# A nanobody against a helix-turn-helix transcriptional regulator

The target was a helix-turn-helix transcriptional regulator from uncultured *Acetatifactor* sp.

Target sequence: MLRRQIMNNPQFTWTVAKMAEQLHVSPGHLQLLYKQQFGLSCMDDVIACRIRKAKDLLLYTDHGISEIAEQYGYLYIEHFCRQFRKNTGMTPSQFRNTNSP

Starting nanobody, numbered sequentially: DVQLVESGGGLVQAGGSLGLSCAASGTTIRLAQMGWYRQAPGKQREMVATSNPRGNTMYADSAKGRFTISRDNAKNTVYLQMNSLKPEDTAVYYCNYLLELRGGGTTDYWGQGTQVTVSS

The predicted pose of the binder on its target:
């Protein structure tokens, strides 16, 4: 239920505190239950969802890198680029140049 | 010195409408995620509506189709239009300000709340 809301709405700012409040559990309990059920932290899941959706825009549109970052909830482009590289091994520009059809 | 001041609450009959306002001072709302939450007596606080800086909105199931969040960055104000009110909507409504910081982390502010009472 929470995970589906996150996956449908990755462009919103999610915090462990807000997620825990929505489930009426403590932040520590949320982290445990989420990792136990899904195999990764709730915040890592948000980031993964954002990166997965950003890849689609990089491959199939001509949208600029900053435009894509904004669309998926990154207020600061350097945060997007750091997370993208951490999750994919390359910058958004490198990914687009290497993988576009 | 961030302050959020909610207004527009009051007593209304079931089926009626109310418009809430949240005026911010000491910061701009332009880059913040703004939200409306509510807490009914004996219950935990719950999200009602959320608006991000890009203008996307997210609603609780209980609010969909009846409530509308909007923002006016020039007036530094966020609104909640509530239509088709039900007694179950009776609660204190809170404005929330959530900002991501460039250096990491978030800043989170709450208003003091405004009472909405819906009589049957």
């Amino acid at each position: 239920m929470l995970r589906r809301q996150i996956m449908n709405n990755p462009q919103f700012t999610w915090t462990v505190a807000k997620m825990a409040e929505q489930l009426h559990v403590s932040p520590g309990h949320l982290q445990l239950l989420y990792k136990q059920q899904f195999g990764l932290s709730c915040m890592d899941d948000v980031i993964a969802c954002r990166i997965r959706k950003a890849k689609d825009l990089l491959l199939y549109t001509d949208h600029g890198i900053s435009e894509i970052a904004e669309q998926y909830g990154y207020l600061y482009i350097e945060h997007f680029c750091r997370q993208f590289r951490k999750n994919t091994g390359m910058t958004p520009s490198q990914f687009r140049n290497t993988n576009s059809p | 010195d961030v302050q959020l001041v909610e207004s527009g609450g009051g007593l209304v009959q079931a089926g009626g409408s109310l418009g809430l306002s949240c005026a911010a001072s000491g910061t701009t709302i332009r880059l913040a995620q703004m939200g409306w939450y509510r807490q009914a007596p004996g219950k935990q606080r719950e999200m009602v509506a959320t608006s991000n800086p890009r203008g996307n909105t997210m609603y609780a199931d209980s609010a969909k189709g009846r409530f509308t969040i909007s923002r006016d960055n020039a007036k530094n104000t966020v609104y909640l239009q509530m239509n088709s009110l039900k007694p179950e909507d009776t609660a204190v409504y809170y404005c929330n300000y959530l900002l991501e910081l460039r250096g990491g982390g978030t800043t989170d502010y709450w208003g003091q709340g405004t009472q909405v009472t819906v009589s049957s």

All structures and binding effects described here were computed, and only experiments could confirm them.

## The CDR loops and the target's aromatic residues

In round 1, with p.Leu99Phe and p.Leu101Phe, predicted engagement of the target waned. In CDR3, Leu99 had made no steady contact and Leu101 had only grazed target Tyr76 and His79. The larger rings remained peripheral, while binder Leu31 lost target Leu75 and binder Glu100 lost target Thr13. Gains elsewhere apparently did not compensate, and the starting design remained the parent sequence.

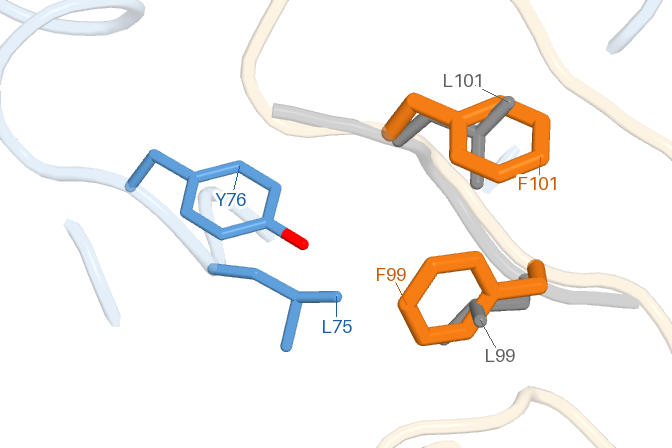
The p.Leu99Phe and p.Leu101Phe changes beside target Leu75 and Tyr76, with old side chains gray, new ones orange and target residues blue. Dashes in these pictures mark polar contacts in a single prediction; the text follows the consensus of the predictions, so the two can differ.

In round 2, p.Gln33Asp and p.Asn56Ser left the binder about as potent as the parent sequence in the prediction. Like Gln33, Asp33 in CDR1 lay against target Phe12 and Thr13 and hydrogen-bonded to the latter's backbone. Ser56 in CDR2 kept the contacts with target Gln11 and Phe12. Shorter polar side chains seemed adequate in this pairing, but neither was retained.

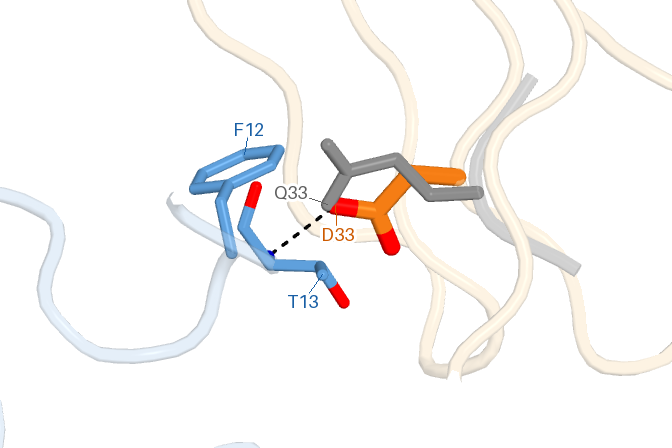
The p.Gln33Asp change beside target Phe12 and Thr13.

The round 3 variant, carrying p.Asn52Leu, p.Leu99Tyr and p.Arg102Leu, was predicted to bind far worse and could not be placed reliably. Asn52 in CDR2 had hydrogen-bonded to the target's Gln11 backbone. Arg102 in CDR3 had rested against target Tyr76, formed a salt bridge with Glu78 and hydrogen-bonded through its backbone to His79. Leucine offers neither a polar side chain nor a charge, which may explain the decline.

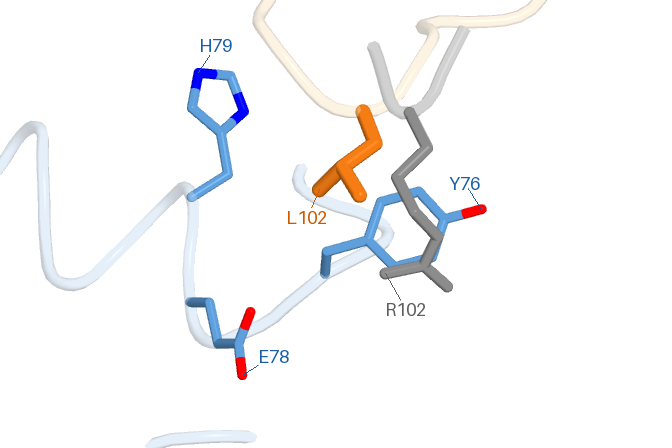
The p.Arg102Leu change beside target Tyr76, Glu78 and His79.

With p.Met58Phe, p.Asn96Asp and p.Leu98Tyr in round 4, modelled engagement fell sharply, leaving no dependable pose. Flexible Met58 in CDR2 had nestled among target Gln5, Asn9, Phe12 and Trp14. In CDR3, Asn96 had hydrogen-bonded to target Lys18, and Leu98 had touched target Thr13 and Thr15. Rigid rings may have fitted poorly, even though aspartate could in principle complement the lysine.

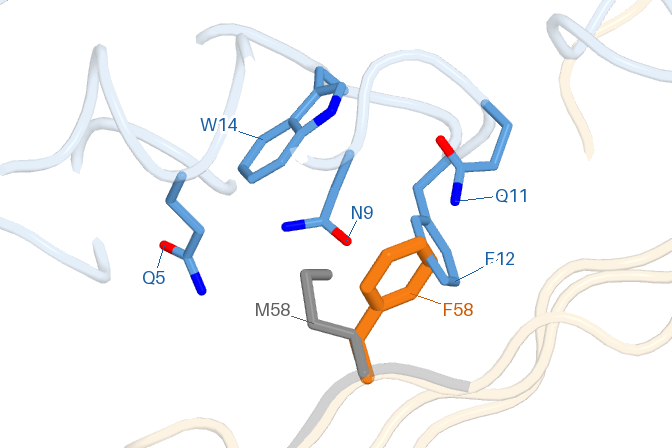
The p.Met58Phe change, overlaid on the earlier pose, near target Gln5, Asn9, Phe12 and Trp14.

In round 5, p.Leu31Asn, p.Gln33Phe and p.Leu101Arg were predicted to render the binder much less potent, with its placement uncertain. The CDR1 changes put a polar group where Leu31 had met hydrophobic target Leu75 and removed the amide that had bonded to the target's Thr13 backbone. Either could have mattered, as could the new charge at peripheral position 101.

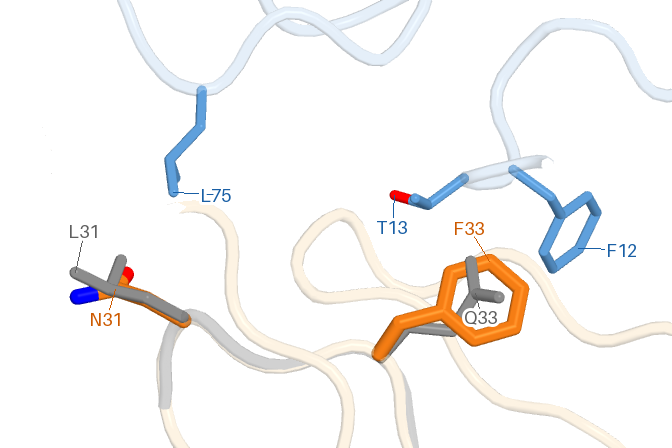
The p.Gln33Phe and p.Leu31Asn changes, overlaid on the earlier pose, near target Phe12, Thr13 and Leu75.

## The charged contacts and the Phe12 patch

The round 6 variant, with p.Arg54Asn and p.Arg102Tyr, bound far worse in the model and had no trustworthy pose. Arg54 in CDR2 had lain against target Gln71, near acidic Glu70, while Arg102 had paired with target Glu78. Removing positive charge from this acidic surface was a plausible cause.

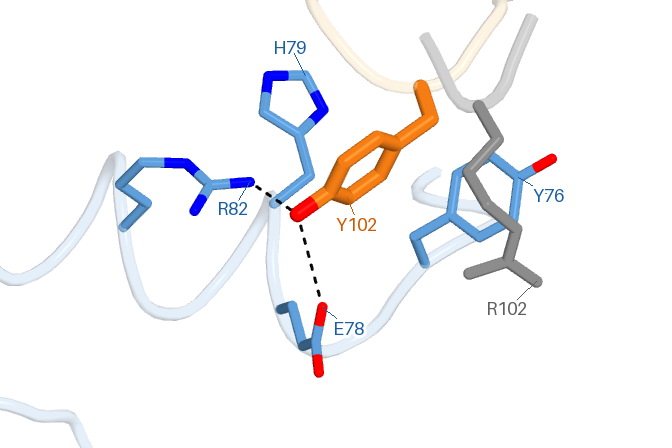
The p.Arg102Tyr change beside target Tyr76, Glu78, His79 and Arg82.

Under p.Leu98Phe, p.Leu101Asp and p.Arg102Tyr in round 7, computed engagement dropped steeply, and no clear binding mode emerged. Tyrosine again could not supply the salt bridge to target Glu78. Aspartate added a potentially repulsive charge nearby, and phenylalanine may have crowded the target threonines that Leu98 had touched.

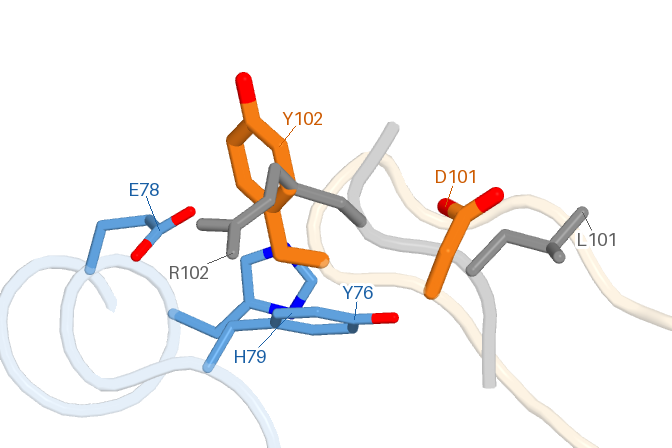
The p.Arg102Tyr and p.Leu101Asp changes, overlaid on the earlier pose, near target Tyr76, Glu78 and His79.

Round 8 introduced p.Gln33Asn and p.Met58Glu, which were expected to make the binder far less potent and left its position unresolved. Glutamate put a charge where methionine had met target Phe12 and Trp14, probably at a cost in desolvation. Shortening residue 33 seemed the lesser suspect, since aspartate had been tolerated there.

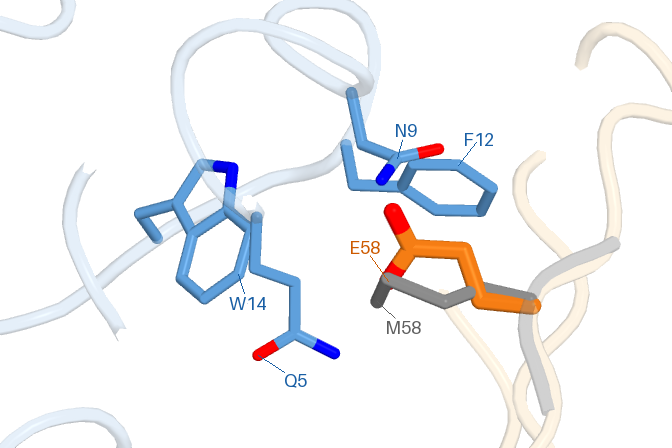
The p.Met58Glu change, overlaid on the earlier pose, near target Gln5, Asn9, Phe12 and Trp14.

The p.Arg54Asp and p.Asn96Ser variant of round 9 was predicted to bind much worse, without a credible pose. Aspartate reversed the charge near target Glu70 and may have been repelled, while serine may have been too short to reach target Lys18. None of the changes tried up to this point was kept.

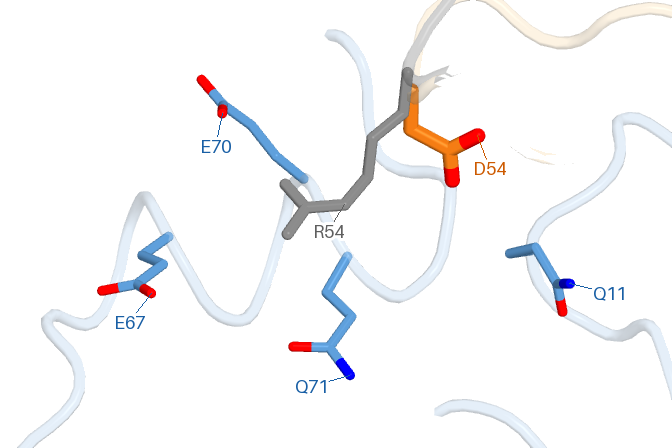
The p.Arg54Asp change, overlaid on the earlier pose, near target Glu67, Glu70 and Gln71.

In round 10, with p.Thr50Ile, p.Thr57Val and p.Glu100Ala, predicted engagement intensified. In CDR2, Ile50 met target Phe12 as threonine had, and residue 57 still only brushed it. Ala100 in CDR3 gave up the contact with target Thr13 but kept the backbone hydrogen bond to target Tyr76. A more hydrophobic neighbor for Phe12, or less negative charge, may have helped. All three changes entered the parent sequence.

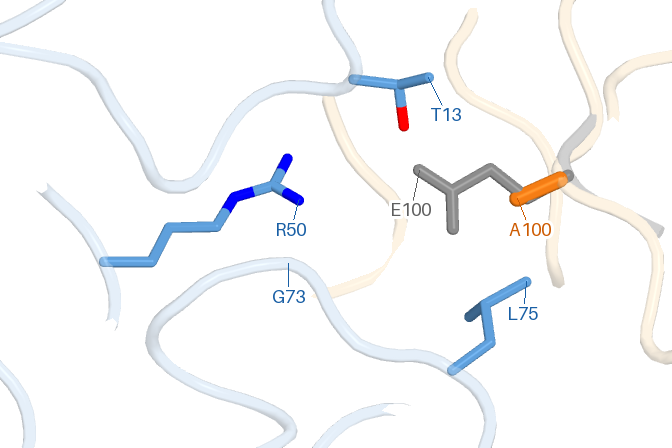
The p.Glu100Ala change beside target Thr13, Arg50, Gly73 and Leu75.

## CDR3 and CDR2 around Glu78 and Glu70

In round 11, p.Asn56Ser and p.Arg102Gly rendered the binder far less potent in the prediction. Ser56 kept target Phe12 but lost Gln11. Gly102 lost the salt bridge to target Glu78 and merely skimmed Tyr76 and His79, and the neighboring Ala100 backbone bond also disappeared. Because Ser56 had been tolerated earlier, glycine was the likelier cause.

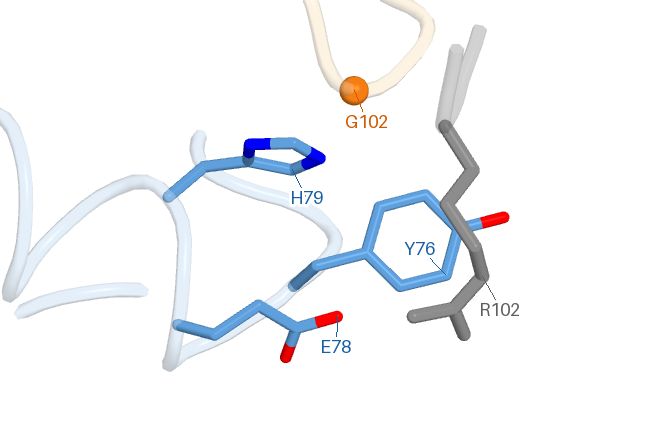
The p.Arg102Gly change beside target Tyr76, Glu78 and His79.

The round 12 variant, combining p.Pro53Ala, p.Arg54Ser and p.Arg102Lys, was computed to bind far worse. Ala53 lost proline's faint contact with target Leu75. Arg54 by now formed a salt bridge with target Glu70, and serine lost both this and the Gln71 contact. Lys102 held target Tyr76 and His79 but not Glu78. The missing charge pairs probably contributed.

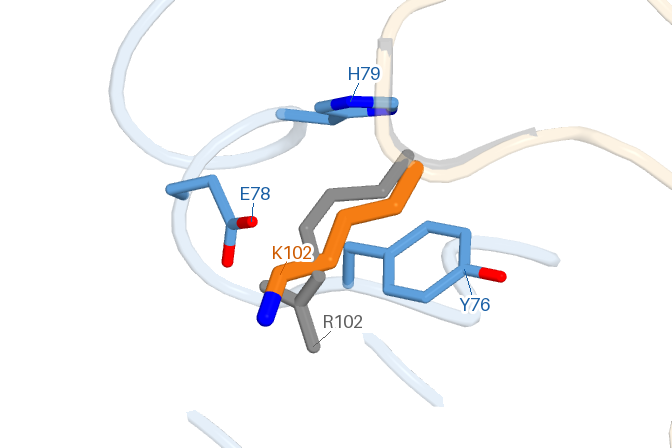
The p.Arg102Lys change beside target Tyr76, Glu78 and His79.

With p.Ile50Val and p.Arg102Lys in round 13, modelled engagement weakened. Val50 still touched target Phe12, and this time Lys102 preserved all of arginine's interactions, adding a backbone hydrogen bond to target Tyr76. The contacts did not explain the decline, although valine offers less surface and lysine lacks arginine's broad, flat head.

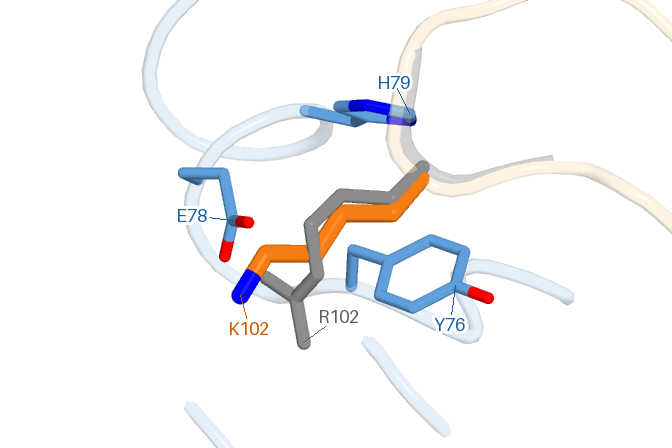
The p.Arg102Lys change with target Tyr76, Glu78 and His79.

Round 14 brought p.Ile50Leu, p.Arg54Lys and p.Leu98Arg, which were predicted to make the binder much less potent and yielded no reliable complex. The first two were conservative swaps facing target Phe12 and Glu70. The third put a long, charged side chain where leucine had met the target threonines, perhaps the most disruptive step. The round 10 design remained the parent sequence.

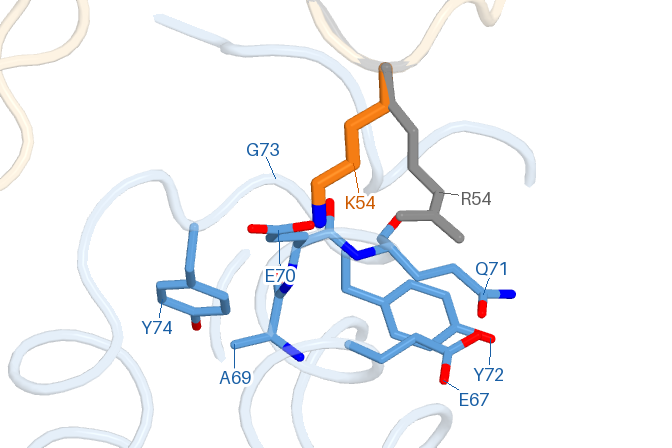
The p.Arg54Lys change, overlaid on the earlier pose, near target Glu67, Glu70 and Gln71.

## The surface from Gln11 to Lys18

The p.Ile50Trp and p.Asn96Leu variant of round 15 was predicted to bind better. Trp50 kept target Phe12 and also reached Trp14, its broad indole apparently suiting this aromatic patch. Leu96 exchanged the hydrogen bond to target Lys18 for nonpolar contact, presumably along the lysine's hydrocarbon stem. Their separate contributions were unknown, and both joined the parent sequence.

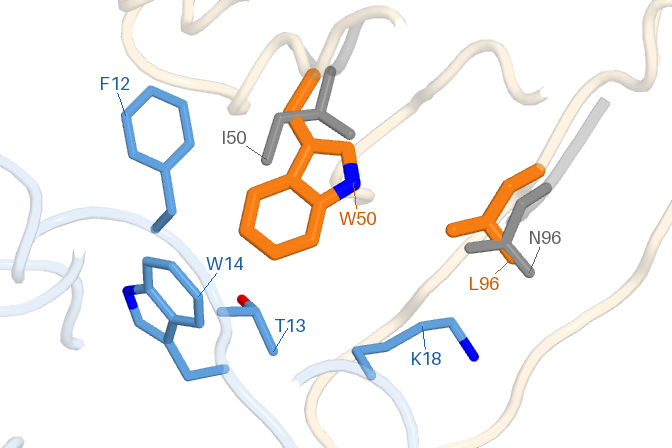
The p.Ile50Trp and p.Asn96Leu changes beside target Phe12, Thr13, Trp14 and Lys18.

In round 16, with p.Leu31Ile and p.Asn52Gly, computed engagement diminished. Ile31 maintained contact with target Leu75, but Gly52 lost the hydrogen bond to the target's Gln11 backbone and scarcely reached Phe12. Binder Met58 also lost target Gln5. The asparagine may therefore have helped to seat CDR2.

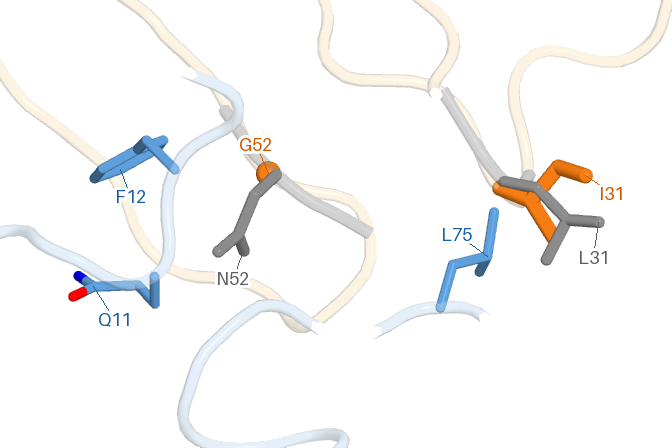
The p.Asn52Gly and p.Leu31Ile changes beside target Gln11, Phe12 and Leu75.

In round 17, p.Asn56Tyr and p.Leu98Val were expected to leave the binder far less potent, and no convincing pose was found. Tyrosine may have been too bulky where Asn56 had met target Gln11 and Phe12, and valine may have fitted target Thr13 less well than leucine.

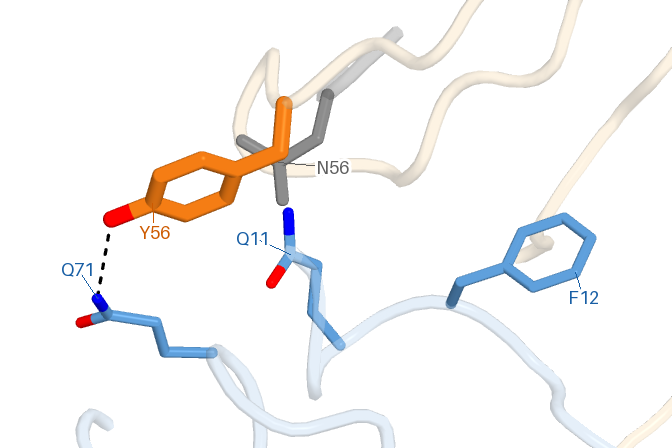
The p.Asn56Tyr change, overlaid on the earlier pose, near target Gln11, Phe12 and Gln71.

## The interface as a whole

The best design came from round 15 and differed from the start by p.Thr50Trp, p.Thr57Val, p.Asn96Leu and p.Glu100Ala. It was predicted to bind better than the starting nanobody, with a confidently modelled interface.

Final sequence: DVQLVESGGGLVQAGGSLGLSCAASGTTIRLAQMGWYRQAPGKQREMVAWSNPRGNVMYADSAKGRFTISRDNAKNTVYLQMNSLKPEDTAVYYCLYLLALRGGGTTDYWGQGTQVTVSS

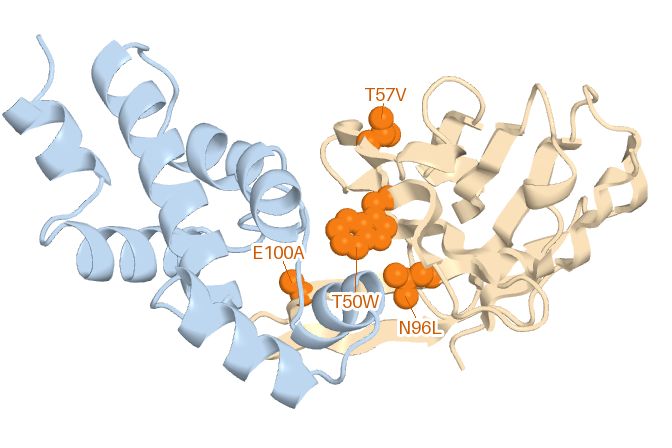
The final complex, with the target pale blue, the binder pale orange and side chains that differ from the start as orange spheres.

Because changes always came in groups, preferences at individual positions were inferences. The predictions favored covering target Phe12 and Trp14 with a large aromatic at binder position 50 and flexible methionine at 58. They favored polar side chains at 33 and 52 to bond to the target backbone, a compact residue at 56, and leucines at 31, 96 and 98 against target Leu75, Lys18 and Thr13. Alanine sufficed at 100, where the backbone made the bond.

Around these sat the charge pairs: binder Arg54 with target Glu70, Arg102 with Glu78, Asp108 with Lys18, and Arg45 with Glu21. The last two went untested, as did the framework contacts of binder Tyr37 and Gln44. The predictions favored leaving Arg54, Met58, Leu98 and Arg102 intact, since every variant that replaced any of them fared worse, even with lysine standing in for arginine.